User: A phenylalanine sits in a loop of my target, close to two leucines and flanked by acidic residues. The protein is phage baseplate assembly protein V from Negativicutes, possibly just one domain.

Target: MPKGKDPSSGSAQTGIVTAVDAKAYRVQVRLSLLSFETEWIRVASSYVGSGWGMVAMPHVGDEVLVQFFNDDLNDGVVTHVLYSEGADYPPEAAEQVALFHESGSKFILKNNGDIILEAKKNLYLLGSEVHFNNDR

Starting 85-residue minibinder: DREFRRSLRRVRDRFGEDSPEYRRFRRALRRLRRLMARLSDGAVRRLLRLIVRTIVRAADGGDRERFRRYVRRFRRAIRRAERRQ

Predicted structure:
Amino acid sequence: MPKGKDPSSGSAQTGIVTAVDAKAYRVQVRLSLLSFETEWIRVASSYVGSGWGMVAMPHVGDEVLVQFFNDDLNDGVVTHVLYSEGADYPPEAAEQVALFHESGSKFILKNNGDIILEAKKNLYLLGSEVHFNNDR
Amino acid sequence: DREFRRSLRRVRDRFGEDSPEYRRFRRALRRLRRLMARLSDGAVRRLLRLIVRTIVRAADGGDRERFRRYVRRFRRAIRRAERRQ
């Protein structure tokens, strides 16, 4: 046994989402370690408040990163969805920052400065004014 | 150890010494103690302790159904940890 080195408590664990409650913004996760299934735990967002925020709930089957607080498996949070080996992700990752919705709709910021907004169905531009330049 | 004895006492005090909840938890905790004596994986040890603490909190809150669910999951987790050894 190595002297002076204990395995530190890992603050995070990985798991697979087994259930989603979209109204409560909570999921259940089966942890990779011992296949232990959690109760309903929160999903983190970079921006959220009462009546606004970024909404991107995980799906059943997604691999996620989970942290637990206060020595309580009910006080956990999903922090990230992880890219899985073998999944088919958009191939231009190095050349853009983008949102690709599972419907096929996209919002893309290209390294060359182009912005692409593509709807697979209707695109609505709703505001008090919509401005276009006519000089190109 | 001390934490496990305290956990047993808290569950006993909430559900009673003769309850199936206490008896199942006591049995599971004895099995865990035997496993802990030979378990070297720190992450597994931490998860199993976290599960115990979560079970005790369910008992403290009087939530019998949550307690039973976690004890069942705890027993499975112990078995999986035993197979890894």
């Amino acid at each position: 046994m190595p002297k002076g080195k204990d395995p530190s408590s890992g603050s995070a664990q990985t798991g697979i989402v087994t259930a989603v409650d979209a109204k409560a913004y909570r999921v259940q996760v089966r942890l990779s370690l011992l296949s232990f299934e959690t109760e309903w735990i929160r999903v983190a967002s970079s921006y959220v408040g009462s009546g606004w925020g970024m909404v991107a709930m995980p799906h059943v089957g997604d691999e996620v990163l989970v942290q637990f607080f206060n020595d309580d498996l009910n006080d956990g949070v999903v922090t990230h969805v992880l890219y899985s080996e073998g999944a088919d992700y958009p191939p231009e990752a190095a050349e853009q920052v983008a949102l690709f919705h599972e419907s096929g709709s996209k919002f893309i910021l290209k390294n060359n400065g182009d912005i692409i907004l593509e709807a697979k169905k209707n695109l609505y531009l709703l505001g008090s004014e919509v401005h276009f330049n006519n000089d190109r | 150890d001390r934490e496990f004895r305290r956990s047993l006492r808290r569950v006993r005090d909430r559900f009673g010494e003769d309850s199936p909840e206490y008896r199942r938890f006591r049995r599971a905790l004895r099995r865990l103690r035997r496993l802990m004596a030979r378990l070297s994986d720190g992450a597994v040890r931490r998860l199993l302790r976290l599960i115990v603490r979560t079970i005790v909190r369910a008992a403290d809150g009087g939530d019998r159904e949550r307690f039973r669910r976690y004890v069942r999951r705890f027993r499975r987790a112990i078995r999986r940890a035993e197979r890894r050894q």

Model: That is target F36. Binder helices 3 and 4 cover it and the nearby L33, L34 and L73, while binder arginines meet target E39, D71 and D72. All structures and binding effects here are computed, not measured, and may be mistaken. Each mutant is compared with the baseline, the best binder so far.

User: Does R73K with A77S improve affinity?

Model: Yes, predicted affinity improves, making this the baseline. On helix 4, K73 keeps the arginine's contacts with target F36, the E37 backbone and E39. S77 only grazes target L34 and F36, whereas alanine packed against L34. Binder R80 adds a hydrogen bond to the target's S35 backbone, but neither change can be credited alone.

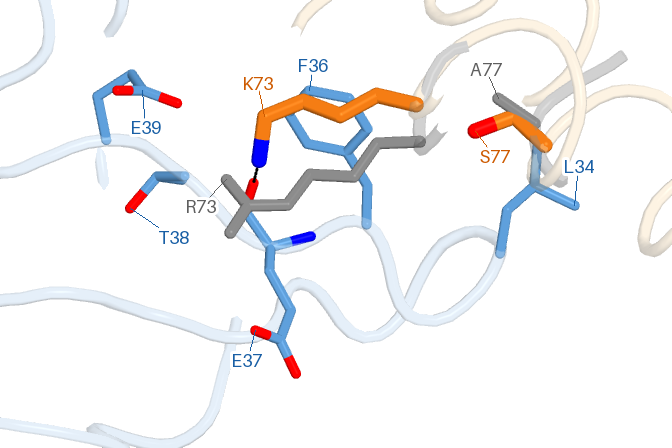
R73K and A77S beside target L34, F36 and E39, with old side chains gray, new ones orange and target residues blue. These views use one predicted model apiece and draw its polar contacts as dashes; only those that persist from model to model count as bonds in the text.

User: Is the target bound less tightly after L47G and R80Q?

Model: Yes, far less tightly in the prediction, with no reliable pose. Glycine removes the helix 3 side chain that covered target L33 and L34, and glutamine may not reproduce R80's hydrogen bonds to that loop's backbone.

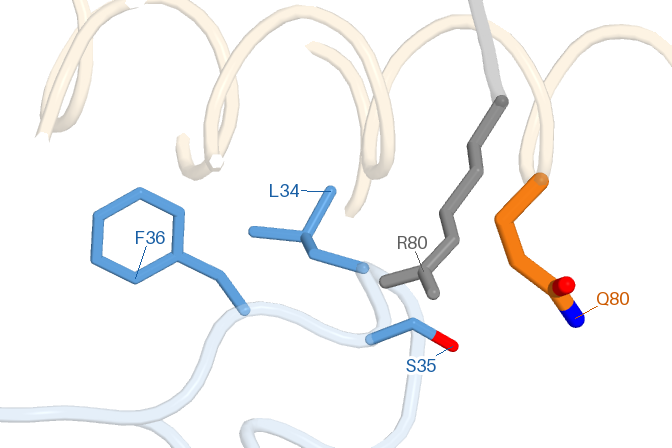
R80Q near target L34, S35 and F36.

User: Against the baseline, does R46V with L47M have improved binding?

Model: No, predicted binding declines. V46 gives up a marginal touch on target S8. M47 reaches further than leucine, adding target Q13, L31 and F36, but binder I51 loses target L73. Wider reach may come at a neighbor's expense.

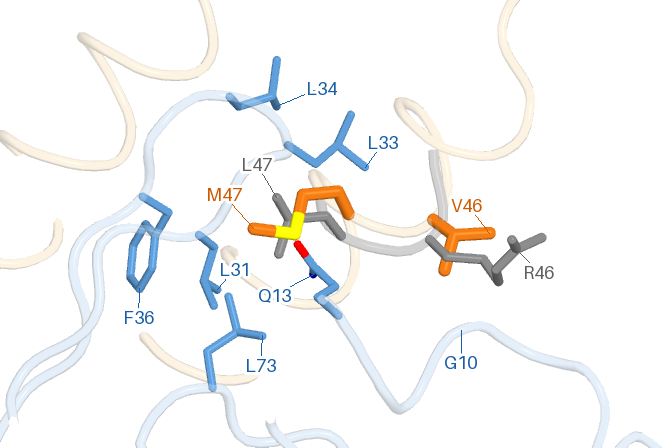
L47M and R46V with target Q13, L31, L33, L34 and F36.

User: Do R57K and Y70Q improve or worsen binding?

Model: They greatly worsen modelled binding. K57 keeps the salt bridge to target D72 but loses arginine's backbone hydrogen bonds to target N70 and D71. Binder Y70 lay against target F36, E39, L73 and N74; glutamine offers only a hydrogen bond to E39.

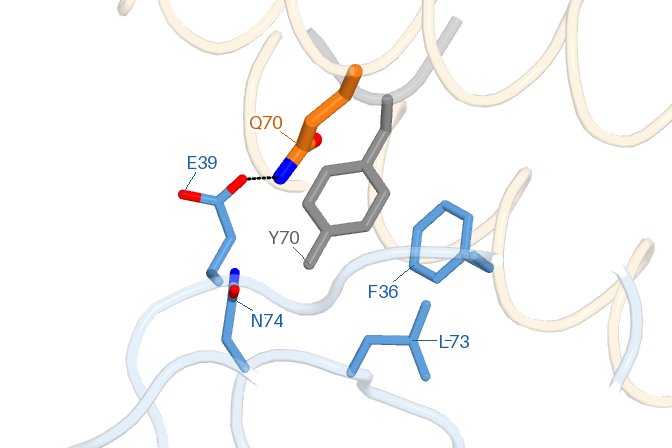
Y70Q among target F36, E39, L73 and N74.

User: What is the net effect of Y70H with S77V?

Model: A large predicted loss. V77 packs against target L34 and F36, but H70 touches only target E39, losing tyrosine's other packing and its hydrogen bond to target N74. The smaller ring probably cannot span this patch.

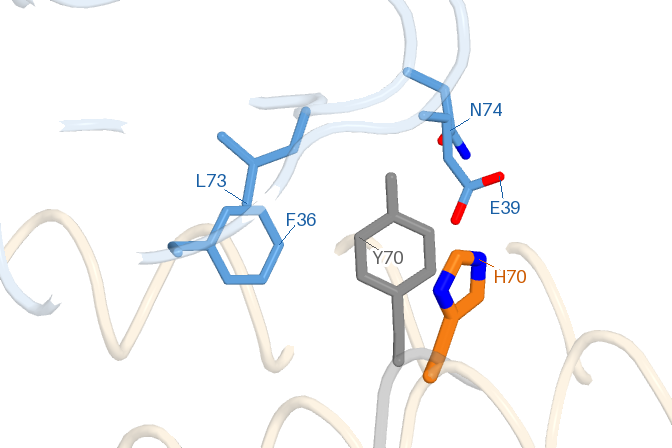
Y70H with target F36, E39, L73 and N74.

User: Does affinity rise with A43Y and S77L?

Model: No, computed affinity drops sharply. Y43 meets target L33, as alanine did, and L77 presses on target L34 and F36. Meanwhile binder L48, Y70 and R80 each lose a contact, suggesting that the added bulk displaces the helices.

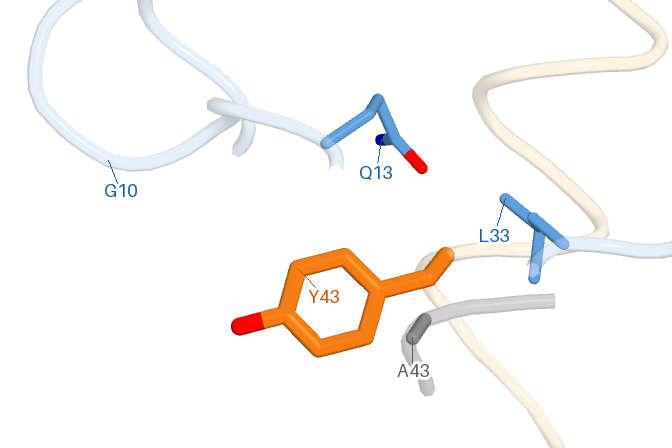
A43Y near target G10, Q13 and L33.

User: Will V44L and L47W loosen the binder's hold?

Model: Yes, it is predicted to be much looser. L44 adds target L33 to valine's contact with L34, and W47 spreads onto target Q13, L31, F36 and L73. Binder I51 again loses L73, so tryptophan may be crowding the site.

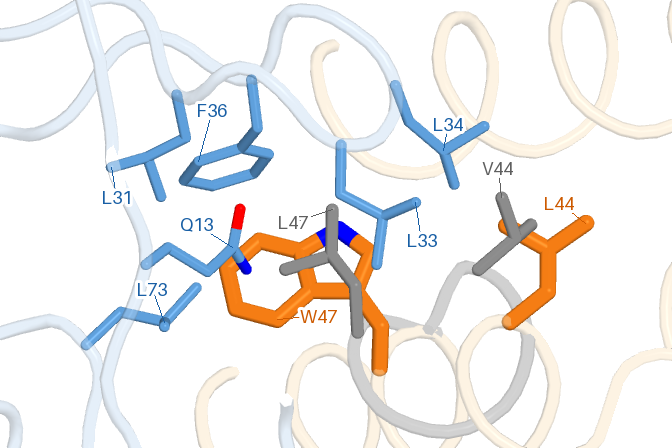
L47W and V44L with target L31, L33, L34, F36 and L73.

User: Does the A43M and I51N version bind better?

Model: No, predicted binding falls steeply, and no convincing pose emerges. Methionine enlarges a small side chain beside target L33. Asparagine is short and polar, and may be unable to replace I51's packing against target F36 and L73.

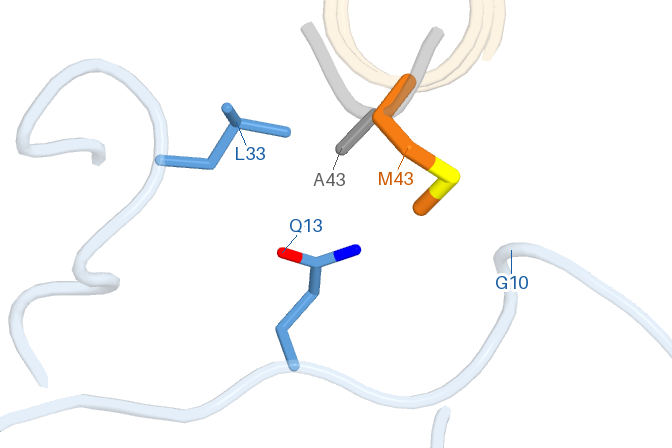
A43M near target G10, Q13 and L33.

User: Do L47I and R66Y help or hurt?

Model: They hurt predicted binding badly. I47 keeps target L33 and L34 and adds Q13, while Y66 hydrogen-bonds to target N74, where arginine packed. Binder Y70 loses target L73, but the contacts hardly explain so large a drop.

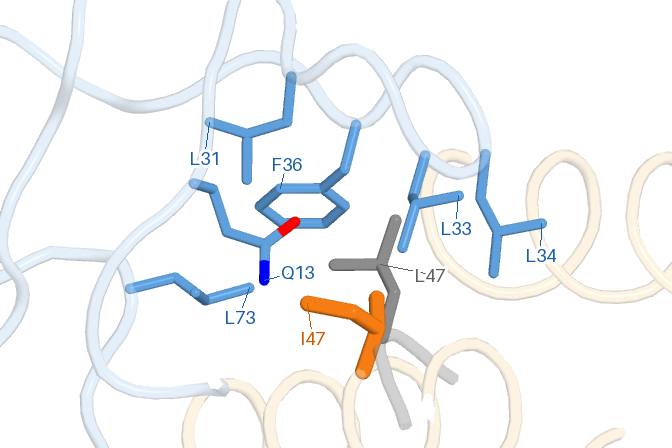
L47I with target Q13, L33 and L34.

User: What is the net result of R53T and R69P?

Model: A heavy loss in modelled binding. Two salt bridges go: R53's to target D71 and R69's to target E39. Threonine scarcely reaches D71, and proline makes no lasting contact and could distort helix 4.

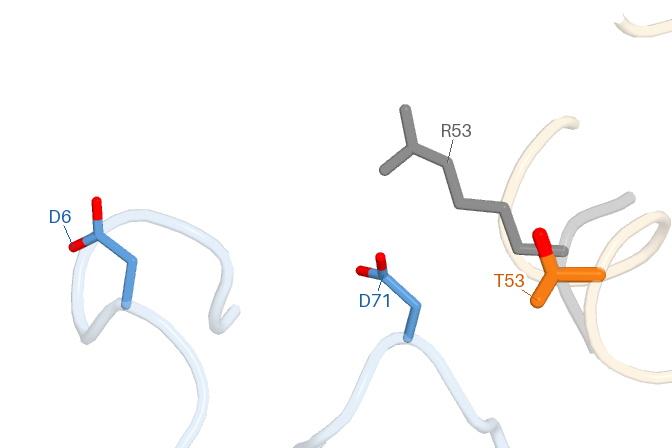
R53T near target D6 and D71.

User: Is affinity improved by L47F with I51Q?

Model: Yes, predicted affinity improves, and both changes join the baseline. F47 keeps target L33 and trades L34 for L31, F36 and L73, plausibly fitting a flat ring into that hydrophobic cluster. Q51 preserves isoleucine's packing on target F36 and L73. The gain comes despite binder R53 and R57 losing their salt bridges.

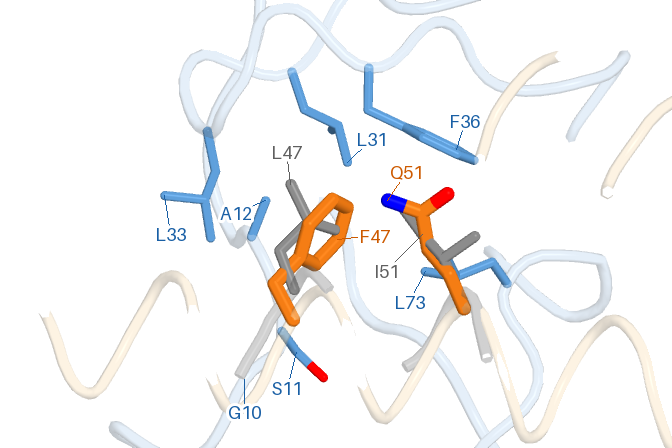
L47F and I51Q with target L31, L33, F36 and L73.

User: Is binding weaker after R53L and S77N?

Model: Yes, it is expected to be far weaker, with no dependable pose. Leucine puts an oily group where arginine lay against acidic target D71. Asparagine adds polar bulk beside target L34 and F36. Either could be responsible.

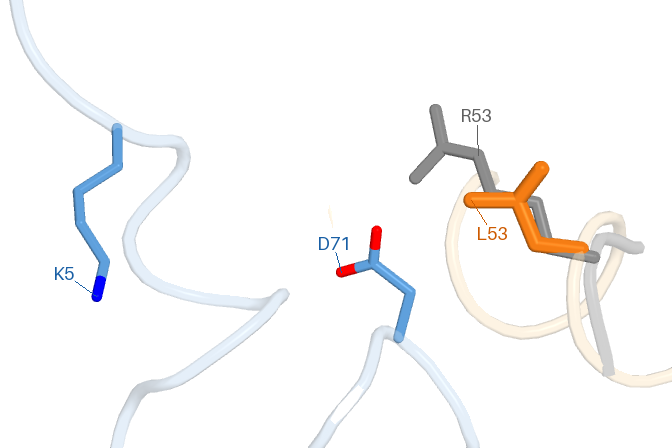
R53L near target K5 and D71.

User: Compared with the baseline, has binding improved with Q51M and S77A?

Model: No, computed binding has declined. M51 touches target F36 and L73 just as glutamine did, while A77 loses serine's light touch on F36. Binder Y70 also loses F36, though R53 regains its salt bridge. These small shifts leave the cause unclear.

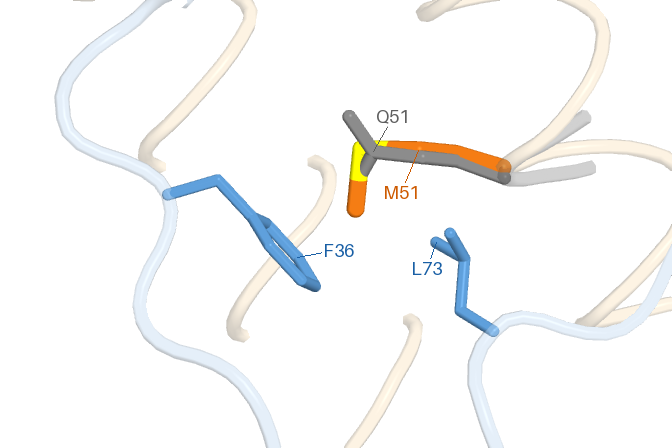
Q51M beside target F36 and L73.

User: Can you tell me whether V44A with K73G improves or worsens binding?

Model: It worsens predicted binding severely. A44 gives up valine's packing on target L34. G73 loses all that lysine supplied: packing on target F36, a hydrogen bond to the E37 backbone and a salt bridge to E39. Neighboring binder Y70 also comes off target F36 and L73.

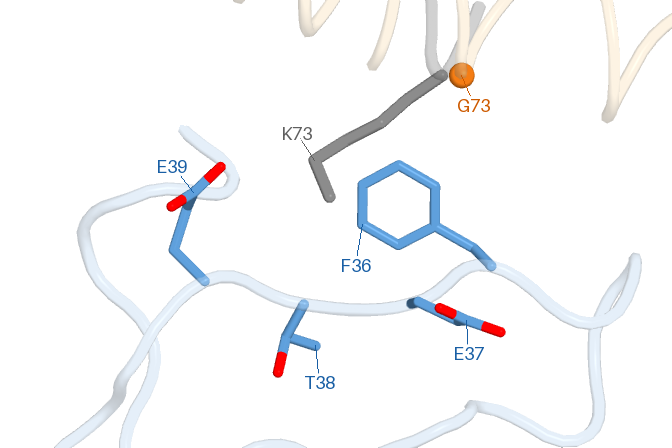
K73G with target F36, E37, T38 and E39.

User: What net effect do F47N and R57W have?

Model: A large predicted loss, without a trustworthy pose. Asparagine removes the ring from the target's hydrophobic cluster. Tryptophan replaces a positive side chain that lay against target D72 and hydrogen-bonded to the target's N70 backbone.

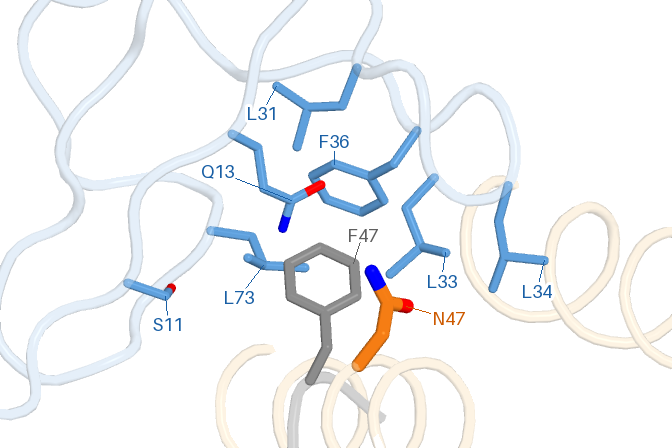
F47N with target L31, L33, F36 and L73.

User: Does F47L with R57E raise affinity?

Model: No, modelled affinity drops a long way. L47 returns to target L33 and L34, abandoning L31, F36 and L73. E57 loses the backbone hydrogen bond and sets a negative charge next to target D72, which probably repels it.

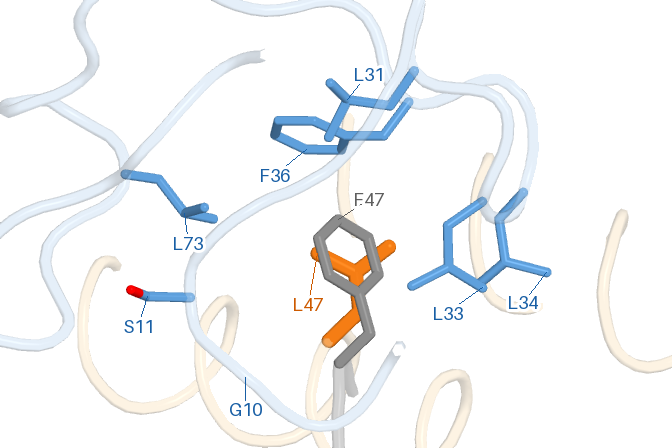
F47L with target L31, L33, L34, F36 and L73.

User: Will the target be held less tightly after T54Y and R66L?

Model: Yes, much less tightly in the model, which finds no credible pose. T54 packed on target L73 and hydrogen-bonded to its backbone, where tyrosine may not fit. Leucine also replaces R66 beside polar target N74.

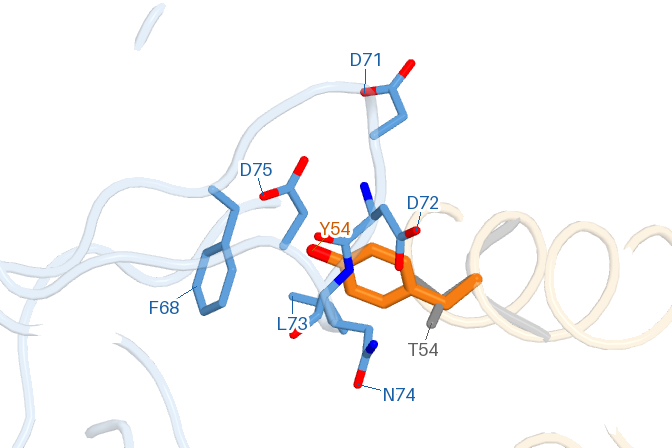
T54Y laid onto the earlier design's pose, near target D72, L73 and N74.

User: Does the F47I and R84L version show improved binding?

Model: No, predicted binding declines. I47 reaches only target L33 and L34, missing the ring's other partners. L84 merely brushes target L34, which arginine's long side chain packed against.

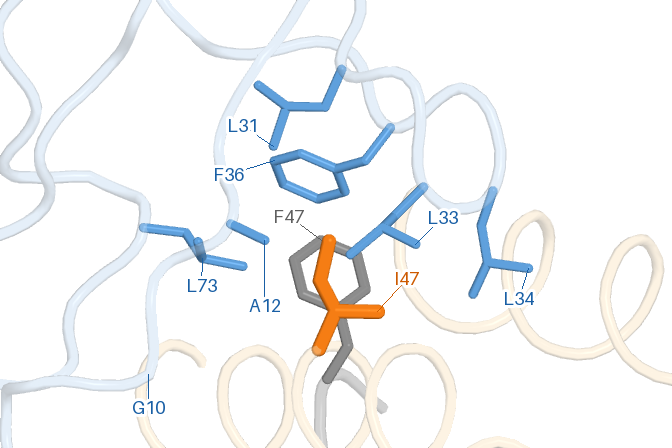
F47I with target L31, L33, L34, F36 and L73.

User: So which design is best, and what does this target want?

Model: The best carries L47F, I51Q, R73K and A77S. It is predicted to bind far better than the start, with a confidently modelled interface.

Final sequence: DREFRRSLRRVRDRFGEDSPEYRRFRRALRRLRRLMARLSDGAVRRFLRLQVRTIVRAADGGDRERFRRYVRKFRRSIRRAERRQ

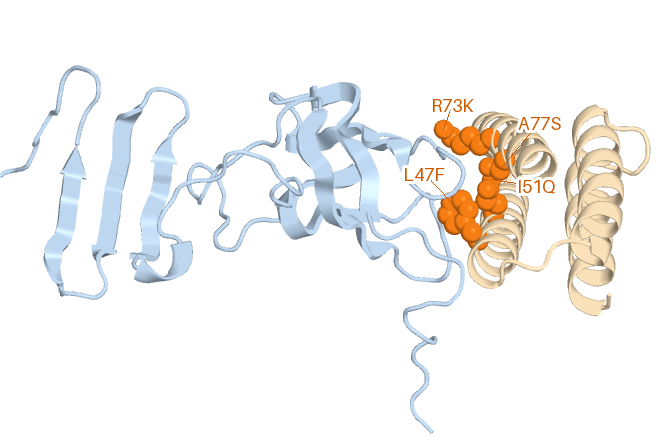
The whole final complex, target pale blue and binder pale orange, with side chains that differ from the start as orange spheres.

Since the changes came in pairs, individual preferences are inferences. On helix 3, the predictions favor phenylalanine at 47 against target L31, L33, F36 and L73, with glutamine at 51 alongside. They favor a small hydrogen-bonding threonine at 54, and arginines at 53 and 57 along the target's acidic loop.

On helix 4, they favor tyrosine at 70 spanning target F36 to N74, positive side chains at 69 and 73 for target E39, and arginine at 80 for the target's L34 and S35 backbone. They disfavor bulk at binder 43, 54 and 77, glycine at 47 or 73, proline at 69, and negative charge facing target D72. At 47, fit seems to matter more than reach, since the mutants with methionine or tryptophan touch more of the target than their baseline yet fare worse.